# Antibody Fv variants against ribonuclease VapC

This site on the bacterial ribonuclease VapC poses a mixed chemical problem. Its mostly helical surface sets aromatic rings beside lysine, arginine and acidic side chains, so a binder has to cover nonpolar surface while leaving the nearby charges with either water or a partner.

Target sequence: MNFLCDTNIISEVMKPSPHPKVEQWFDAQRSIRLSVVSVEEIYYGLAYKRAERQLQWFEKFLFYRGEVVSLTSEIAEHAGNLRGELRRKGITRSQADMFIAATAIIHDLILVTRNISDFEHCELRLFNPFTQSQPPELTTPIG

Starting Fv: VH: QVQLVQSGAEVKKPGASVKVSCKAFGYTSTGDVIHWVRQAPGQGLEWVGWIKINNGETNYAQKFQGRVTMTRDTSISTAYMELSRLRSDDTAVYYCARQDRAILVMDIWGQGTMVTVSS VL: DIQMTQSPSSVSASVGDRVTIACRASESTDSEVNWYQQRPGKAPQLLIYANDELHSGVPSRFSGSGSGTDFTLTINSLQPEDFATYYCQQDDPGNPTFGGGTKLEIK

A model of the two together, with the target as the first chain:
Amino acid sequence: MNFLCDTNIISEVMKPSPHPKVEQWFDAQRSIRLSVVSVEEIYYGLAYKRAERQLQWFEKFLFYRGEVVSLTSEIAEHAGNLRGELRRKGITRSQADMFIAATAIIHDLILVTRNISDFEHCELRLFNPFTQSQPPELTTPIG
Amino acid sequence: QVQLVQSGAEVKKPGASVKVSCKAFGYTSTGDVIHWVRQAPGQGLEWVGWIKINNGETNYAQKFQGRVTMTRDTSISTAYMELSRLRSDDTAVYYCARQDRAILVMDIWGQGTMVTVSS
Amino acid sequence: DIQMTQSPSSVSASVGDRVTIACRASESTDSEVNWYQQRPGKAPQLLIYANDELHSGVPSRFSGSGSGTDFTLTINSLQPEDFATYYCQQDDPGNPTFGGGTKLEIK
Repeated sequence: MNFLCDTNIISEVMKPSPHPKVEQWFDAQRSIRLSVVSVEEIYYGLAYKRAERQLQWFEKFLFYRGEVVSLTSEIAEHAGNLRGELRRKGITRSQADMFIAATAIIHDLILVTRNISDFEHCELRLFNPFTQSQPPELTTPIG
Repeated sequence: QVQLVQSGAEVKKPGASVKVSCKAFGYTSTGDVIHWVRQAPGQGLEWVGWIKINNGETNYAQKFQGRVTMTRDTSISTAYMELSRLRSDDTAVYYCARQDRAILVMDIWGQGTMVTVSS
Repeated sequence: DIQMTQSPSSVSASVGDRVTIACRASESTDSEVNWYQQRPGKAPQLLIYANDELHSGVPSRFSGSGSGTDFTLTINSLQPEDFATYYCQQDDPGNPTFGGGTKLEIK
């Protein structure tokens, strides 16, 4: 299966005592794919906290296990359309989340996240390793 | 527990090649990296390179570029290091070491393989 | 390439002594330093990673410190089983490099 990890999954495994189900799932993956947006969010959080040890871990993690997915014009167009369409329906989503959602959609990836509700109505497959043993099938469309 | 068991000692002539194996027991992760480190008699440790088990990607120390090839066979949990165009100063014990996927450091080492290059 | 220089190259000490081994990088780096113990005829064993984290099962008399270019391994209350050679290693993924080693001899 092809997964895209949201920021909060990477943040979880950097904790001293990660949630066991998340750690087990994460360790089983051959490599970990994440959006360049998640890379920015992680560096931001670690720089703000001055978490030098975690920054060193994250740089090594990216080198050895990470596959960073860049933003493209196609992903940006999709993310903008998605965010705008959801806003017309009264649903406000962050730009970062929609870039991540669009990345998963364009690359046909299952988005792995703790915050399933932030990605509802995005027509993508979601997996929450905190609560689920196997990936779910589909995201419910807006309606 | 992970244990790494290496192939036996080799004696080679200058100009030959040697292929050392490193078999993992208790190995269950595809996220591991295998490092190769050598130690000439009476000398310190010298990093040769690493191989990512999941995809076969390698990275070699500059000194060994063009002479070393690292491969793996995941079906038998084995990594290999082949060194070609051997010369007498390649005489060393060659270690494989597993990089733990969580702490990202060499935590488990094989017993070493002595490679002797003499005319 | 970052060179790691260890000092001293050898040291003799008595049981109960405190021993400090230094490791210096040739240039400042964000990479961390690991420490290994190698007993005669044996493979290296990890002692300390990430500058100062004790590996599982390593006695608390071992400690690491340092940043930038200067790193140290300290053994408090030296024991007979600590007779070994000690290596530092900077852990830059592109070119992990080892120090030259420090041989610890027990009087």

All structures and outcomes here come from computed predictions, and none reflects a measured affinity. Numbering runs sequentially along each chain and follows no antibody scheme. Binder residues are marked VH or VL, and unmarked residues belong to the target. Each mutant is compared with the current lead, meaning the best design up to that point.

## CDR-H1 and the light-chain contacts

VH Thr28Asp changes a CDR-H1 threonine that makes no lasting contact with the target. After the swap, the predicted affinity is higher than that of the starting Fv, and this mutant becomes the current lead. The aspartate finds no stable partner either. Elsewhere, VL Asp30 is no longer close to the like charge of Glu59, and VL Glu32 loses its salt bridge to Lys60. These distant changes do not clearly explain the gain.

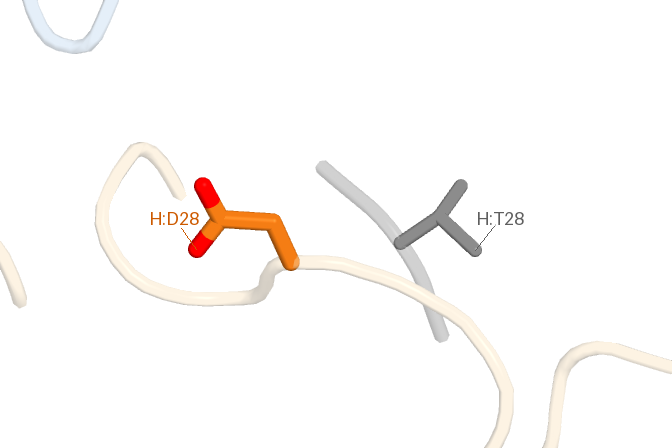
VH Thr28Asp, with the old side chain gray and the new one orange; target residues, blue in the close-ups, are too far away to appear here. In every panel, a dashed line is a polar contact in that particular model; the text follows the consensus of the predictions, so the two can differ.

VL Asp91Glu lengthens a CDR-L3 side chain that rests against Lys60 and forms a salt bridge with it. With this swap, computed binding comes out far weaker than for the current lead. The Fv can no longer be placed reliably on the target. Since the charge is unchanged, the likely problem is that the extra methylene does not fit.

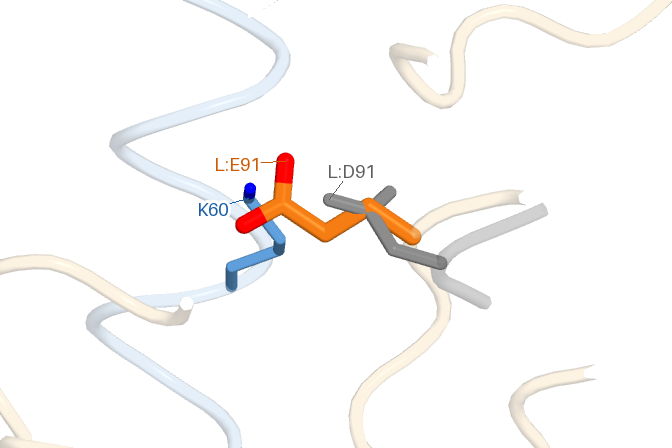
VL Asp91Glu, overlaid on the earlier design's pose, with target Lys60.

VL Asp30Asn removes the charge from a CDR-L1 residue whose backbone hydrogen-bonds to Gln56. In short, the prediction is little or no change in binding, and the aspartate stays. Asparagine makes the same bond, as is reasonable for a contact that uses the main chain.

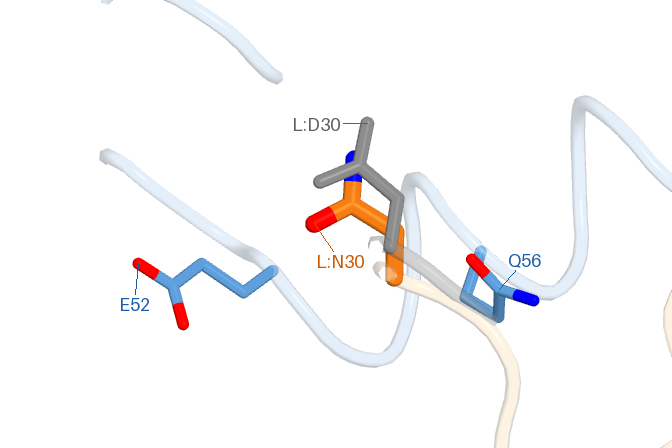
VL Asp30Asn with target Glu52 and Gln56.

VH Val33Glu puts an acid in place of a CDR-H1 valine that lies against Tyr64. Per the model, binding moves sharply downward relative to the current lead. No dependable complex emerges, so the new contacts are unknown. Burying a carboxylate against an aromatic ring probably costs hydration and returns little.

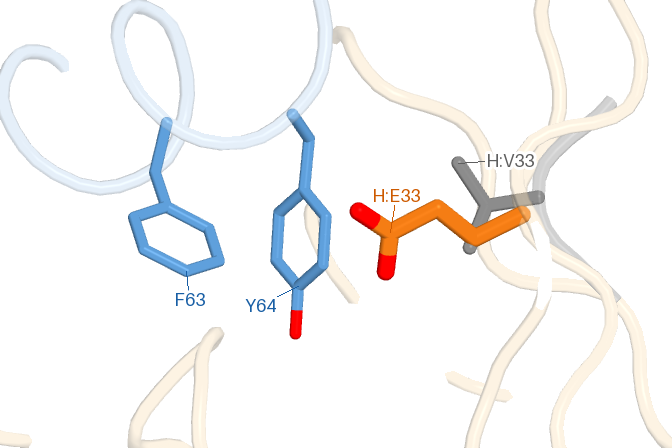
VH Val33Glu, overlaid on the earlier design's pose, with target Phe63 and Tyr64.

## The light chain along the Arg53 to Tyr64 stretch

VL Asp52Tyr replaces a CDR-L2 aspartate that forms a salt bridge with target Arg53. Against the current lead, this mutant loses on predicted affinity. The tyrosine only grazes the arginine, and so light a contact apparently cannot make up for the lost charge pair.

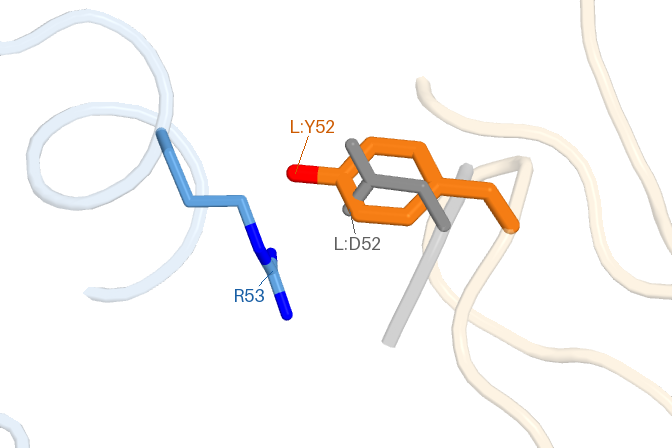
VL Asp52Tyr with target Arg53.

VL Pro93Met alters a CDR-L3 proline nestled against Lys60, Phe63 and Tyr64. The computed verdict is an impaired binder. Methionine keeps the contact with Phe63 and reaches Glu59, but leaves Lys60 and Tyr64. Nearby, VL Asp91 gains a hydrogen bond to Tyr64 and loses its salt bridge to Lys60. The compact, rigid proline may both fit this surface and hold the loop in shape for that bridge.

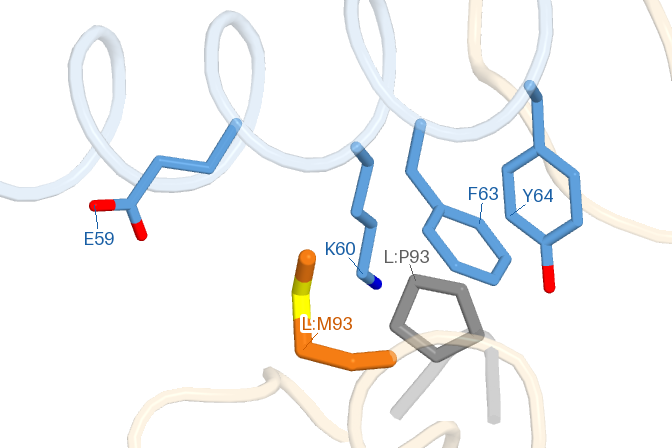
VL Pro93Met with target Glu59, Lys60, Phe63 and Tyr64.

VL Glu53Lys reverses the charge of the other CDR-L2 acid paired with target Arg53. After this swap, the expected affinity is much lower. The model settles on no convincing arrangement of the complex. The simplest inference is that attraction to the arginine has turned into repulsion.

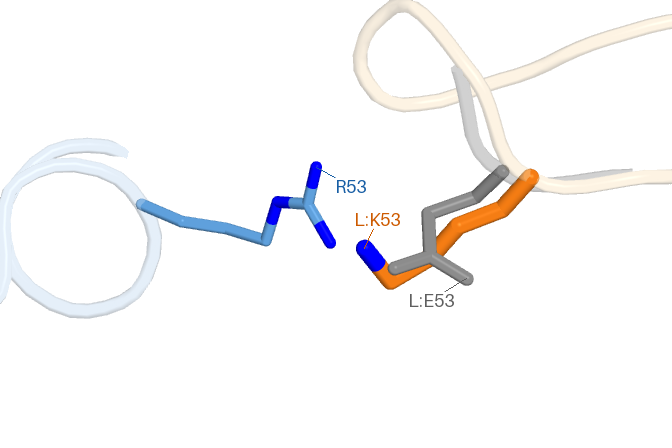
VL Glu53Lys, overlaid on the earlier design's pose, with target Arg53.

VL Ser31Thr adds a methyl group to a CDR-L1 serine that just brushes Gln56. With threonine, modelled binding comes out about equal to that of the current lead, which keeps its serine. The contact remains marginal, so the methyl seems to have little to gain or disturb.

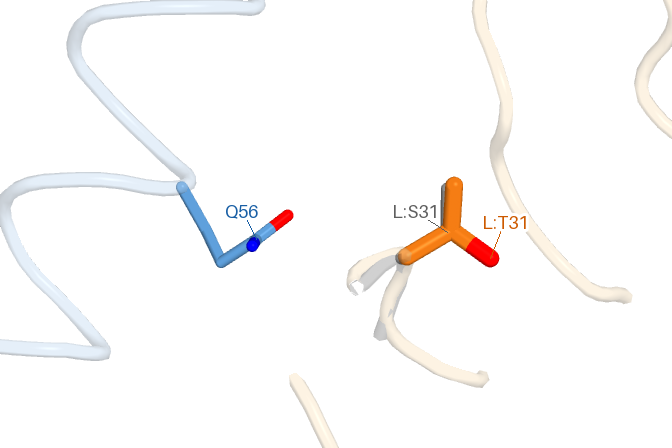
VL Ser31Thr with target Gln56.

VL Pro93Trp puts a large aromatic ring in place of the proline that meets Lys60, Phe63 and Tyr64. The short version is much worse predicted binding. The complex is too uncertain for contacts to be read. Taken with the methionine mutant, this suggests that the position needs proline's small size, its backbone constraint, or both.

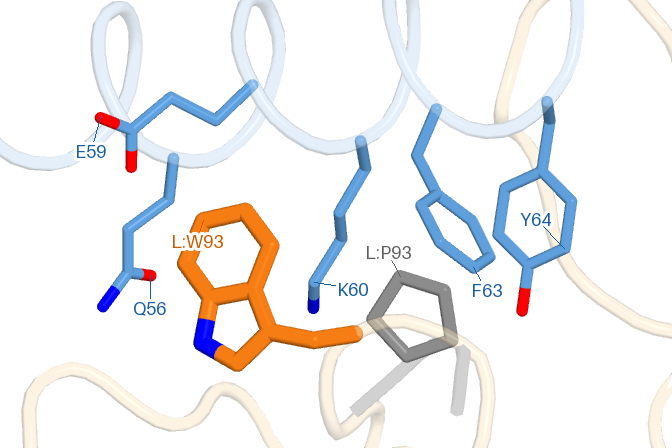
VL Pro93Trp with target Gln56, Glu59, Lys60, Phe63 and Tyr64.

## CDR-H3 and the CDR-L1 edge

VH Ile103Phe enlarges a CDR-H3 residue that has only glancing contact with Lys60. Per the model, binding falls far below that of the current lead. No trustworthy binding geometry results, and the isoleucine's sparse contact does not explain so large a loss. It may support the loop's shape in a way that a flat ring cannot.

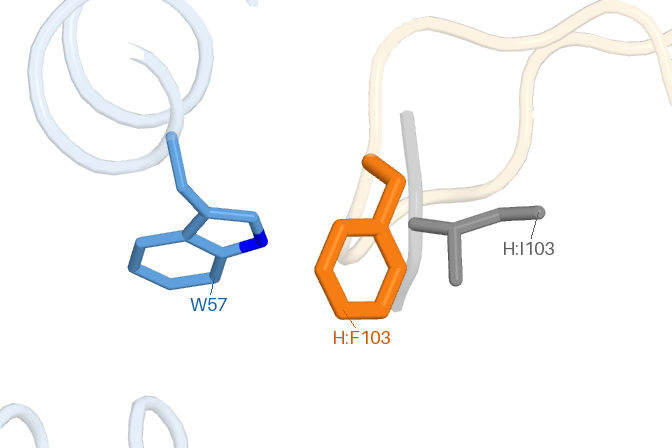
VH Ile103Phe, overlaid on the earlier design's pose, with target Trp57.

VH Arg101Met replaces a CDR-H3 arginine whose side chain hydrogen-bonds to the backbone of Asp27. In the current lead, this residue also lies against Arg65 and hydrogen-bonds to it through its own backbone. The mutant loses to that lead on computed affinity. Methionine preserves the contacts with Arg65 but has no side-chain donor for Asp27, which probably accounts for the decline.

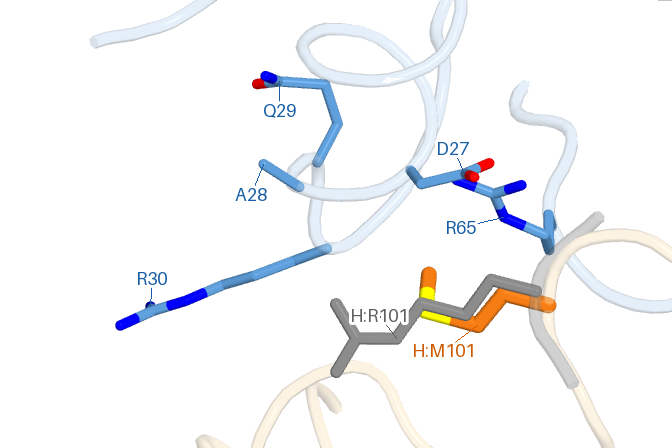
VH Arg101Met with target Asp27, Ala28, Gln29, Arg30 and Arg65.

VL Asp30Glu lengthens the CDR-L1 acid whose main chain bonds to Gln56. The predicted verdict is a roughly equivalent binder, and the swap is not carried forward. The backbone bond persists, while the longer side chain comes near the like charge of target Glu52. Any repulsion appears minor, perhaps because water screens it.

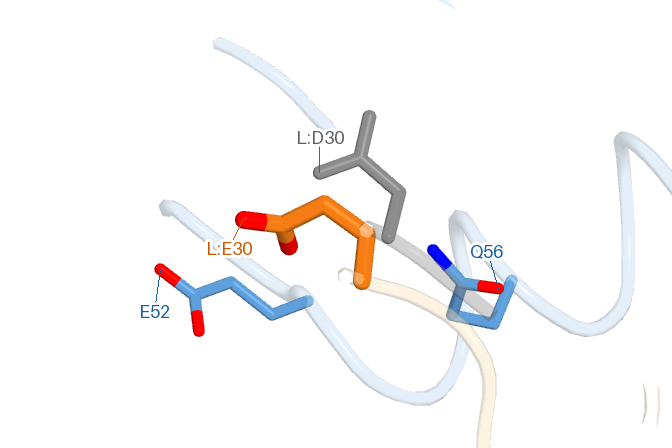
VL Asp30Glu with target Glu52 and Gln56.

VH Gln99Leu exchanges a polar CDR-H3 side chain, which presses against Tyr64, for a nonpolar one of similar size. After the swap, the predicted affinity is much higher, and it joins VH Thr28Asp in the current lead. Leucine contacts the same tyrosine, so the gain probably lies in the character of the contact. A hydrocarbon can cover the ring without the cost of stripping water from an amide.

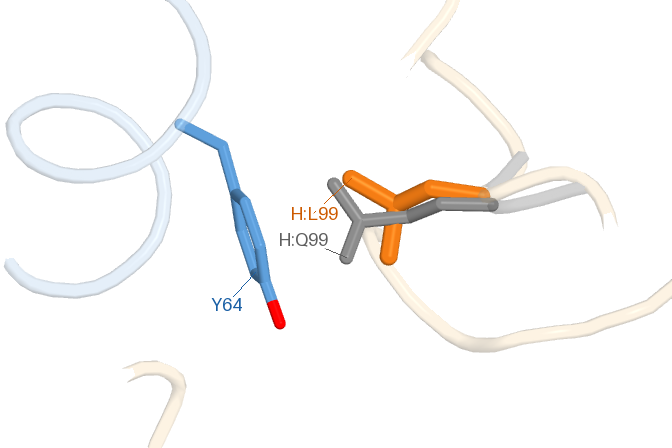
VH Gln99Leu with target Tyr64.

VL Asp30His places an imidazole ring on the residue that holds Gln56 through its backbone. With histidine, computed binding comes out about level with the current lead, so aspartate is retained. The hydrogen bond again survives. Asparagine, glutamate and histidine all behave much like aspartate here, suggesting that the main chain does the work.

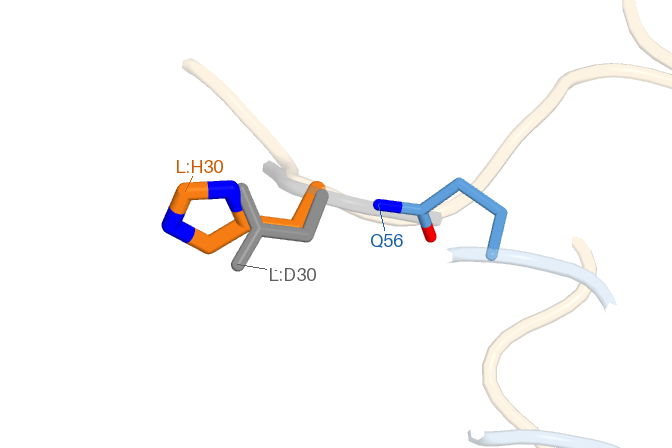
VL Asp30His with target Gln56.

## The heavy chain near the target's N-terminal region

VH Ala102Ile adds bulk to a CDR-H3 alanine whose contact with the target is a backbone hydrogen bond to Trp57. In brief, better binding is predicted, and the swap enters the current lead. Isoleucine keeps that bond and extends to Val13, Glu23, Phe26 and Asp27. It likely helps by covering surface that a methyl group cannot reach, including the nonpolar valine and phenylalanine.

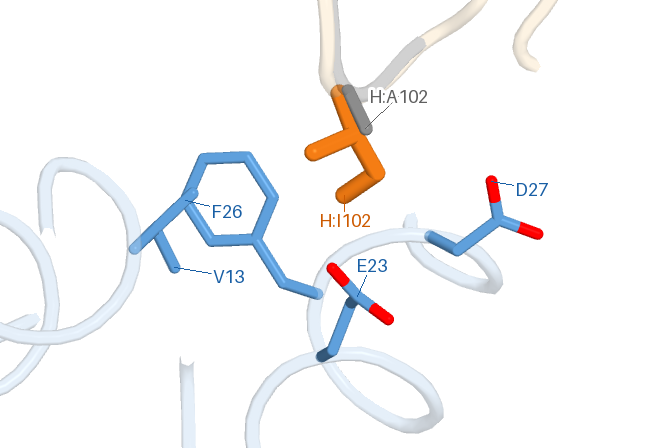
VH Ala102Ile with target Val13, Glu23, Phe26 and Asp27.

VH Gly31Trp puts an indole on a CDR-H1 glycine that only skims Gln29 and Arg30. Per the model, binding moves steeply downward from the current lead. Tryptophan settles against Arg30, but neighbouring VH Thr30 loses its own packing with that arginine. The bulky ring may displace the loop, or the loop may depend on glycine's backbone freedom.

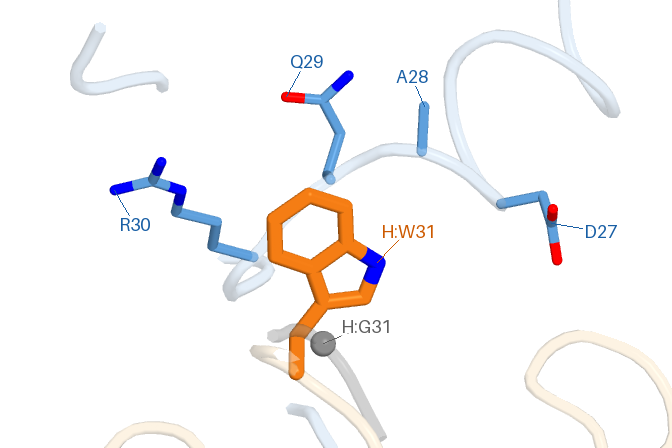
VH Gly31Trp with target Asp27, Ala28, Gln29 and Arg30.

## The whole interface

The highest-ranked design is VH Thr28Asp + Gln99Leu + Ala102Ile, with VL unchanged. Its predicted binding is far better than that of the starting Fv, and its interface is modelled with confidence.

Final Fv: VH: QVQLVQSGAEVKKPGASVKVSCKAFGYDSTGDVIHWVRQAPGQGLEWVGWIKINNGETNYAQKFQGRVTMTRDTSISTAYMELSRLRSDDTAVYYCARLDRIILVMDIWGQGTMVTVSS VL: DIQMTQSPSSVSASVGDRVTIACRASESTDSEVNWYQQRPGKAPQLLIYANDELHSGVPSRFSGSGSGTDFTLTINSLQPEDFATYYCQQDDPGNPTFGGGTKLEIK

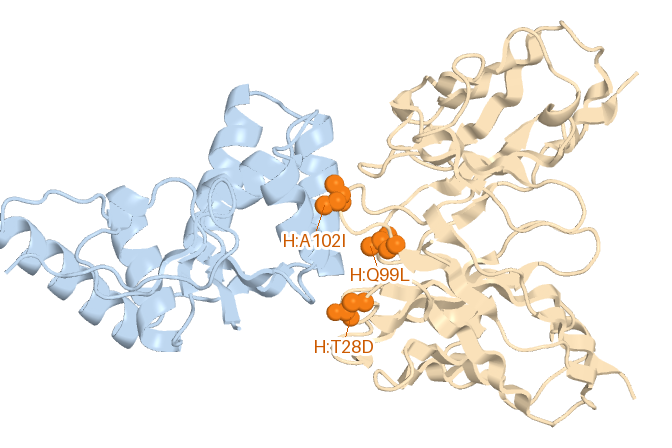
The whole final complex, with the target pale blue, the binder pale orange and the side chains that differ from the start shown as orange spheres.

The predictions favor a closely fitted, largely nonpolar centre. VH Val33, VH Trp50, VH Leu99 and VL Pro93 surround Tyr64, with VH His35 and VH Lys52 supplying hydrogen bonds. VH Leu104 covers Trp57 and Phe61, and a branched hydrophobic residue at VH 102 extends the packing toward Val13 and Phe26.

Around that centre, they favor specific polar partners: acids at VL 52 and VL 53 for target Arg53, the short aspartate at VL 91 for Lys60, and arginine at VH 101 for the Asp27 backbone. Aspartate is also preferred to threonine at VH 28, for unclear reasons. VL 30 tolerates varied polar side chains, and VL 31 accepts serine or threonine.

The changes to avoid, by these predictions, are an acid at VH 33, removal or reversal of the CDR-L2 charges, a longer acid at VL 91, loss of the donor at VH 101, larger residues in place of VL Pro93, and aromatic bulk at VH 31 or VH 103.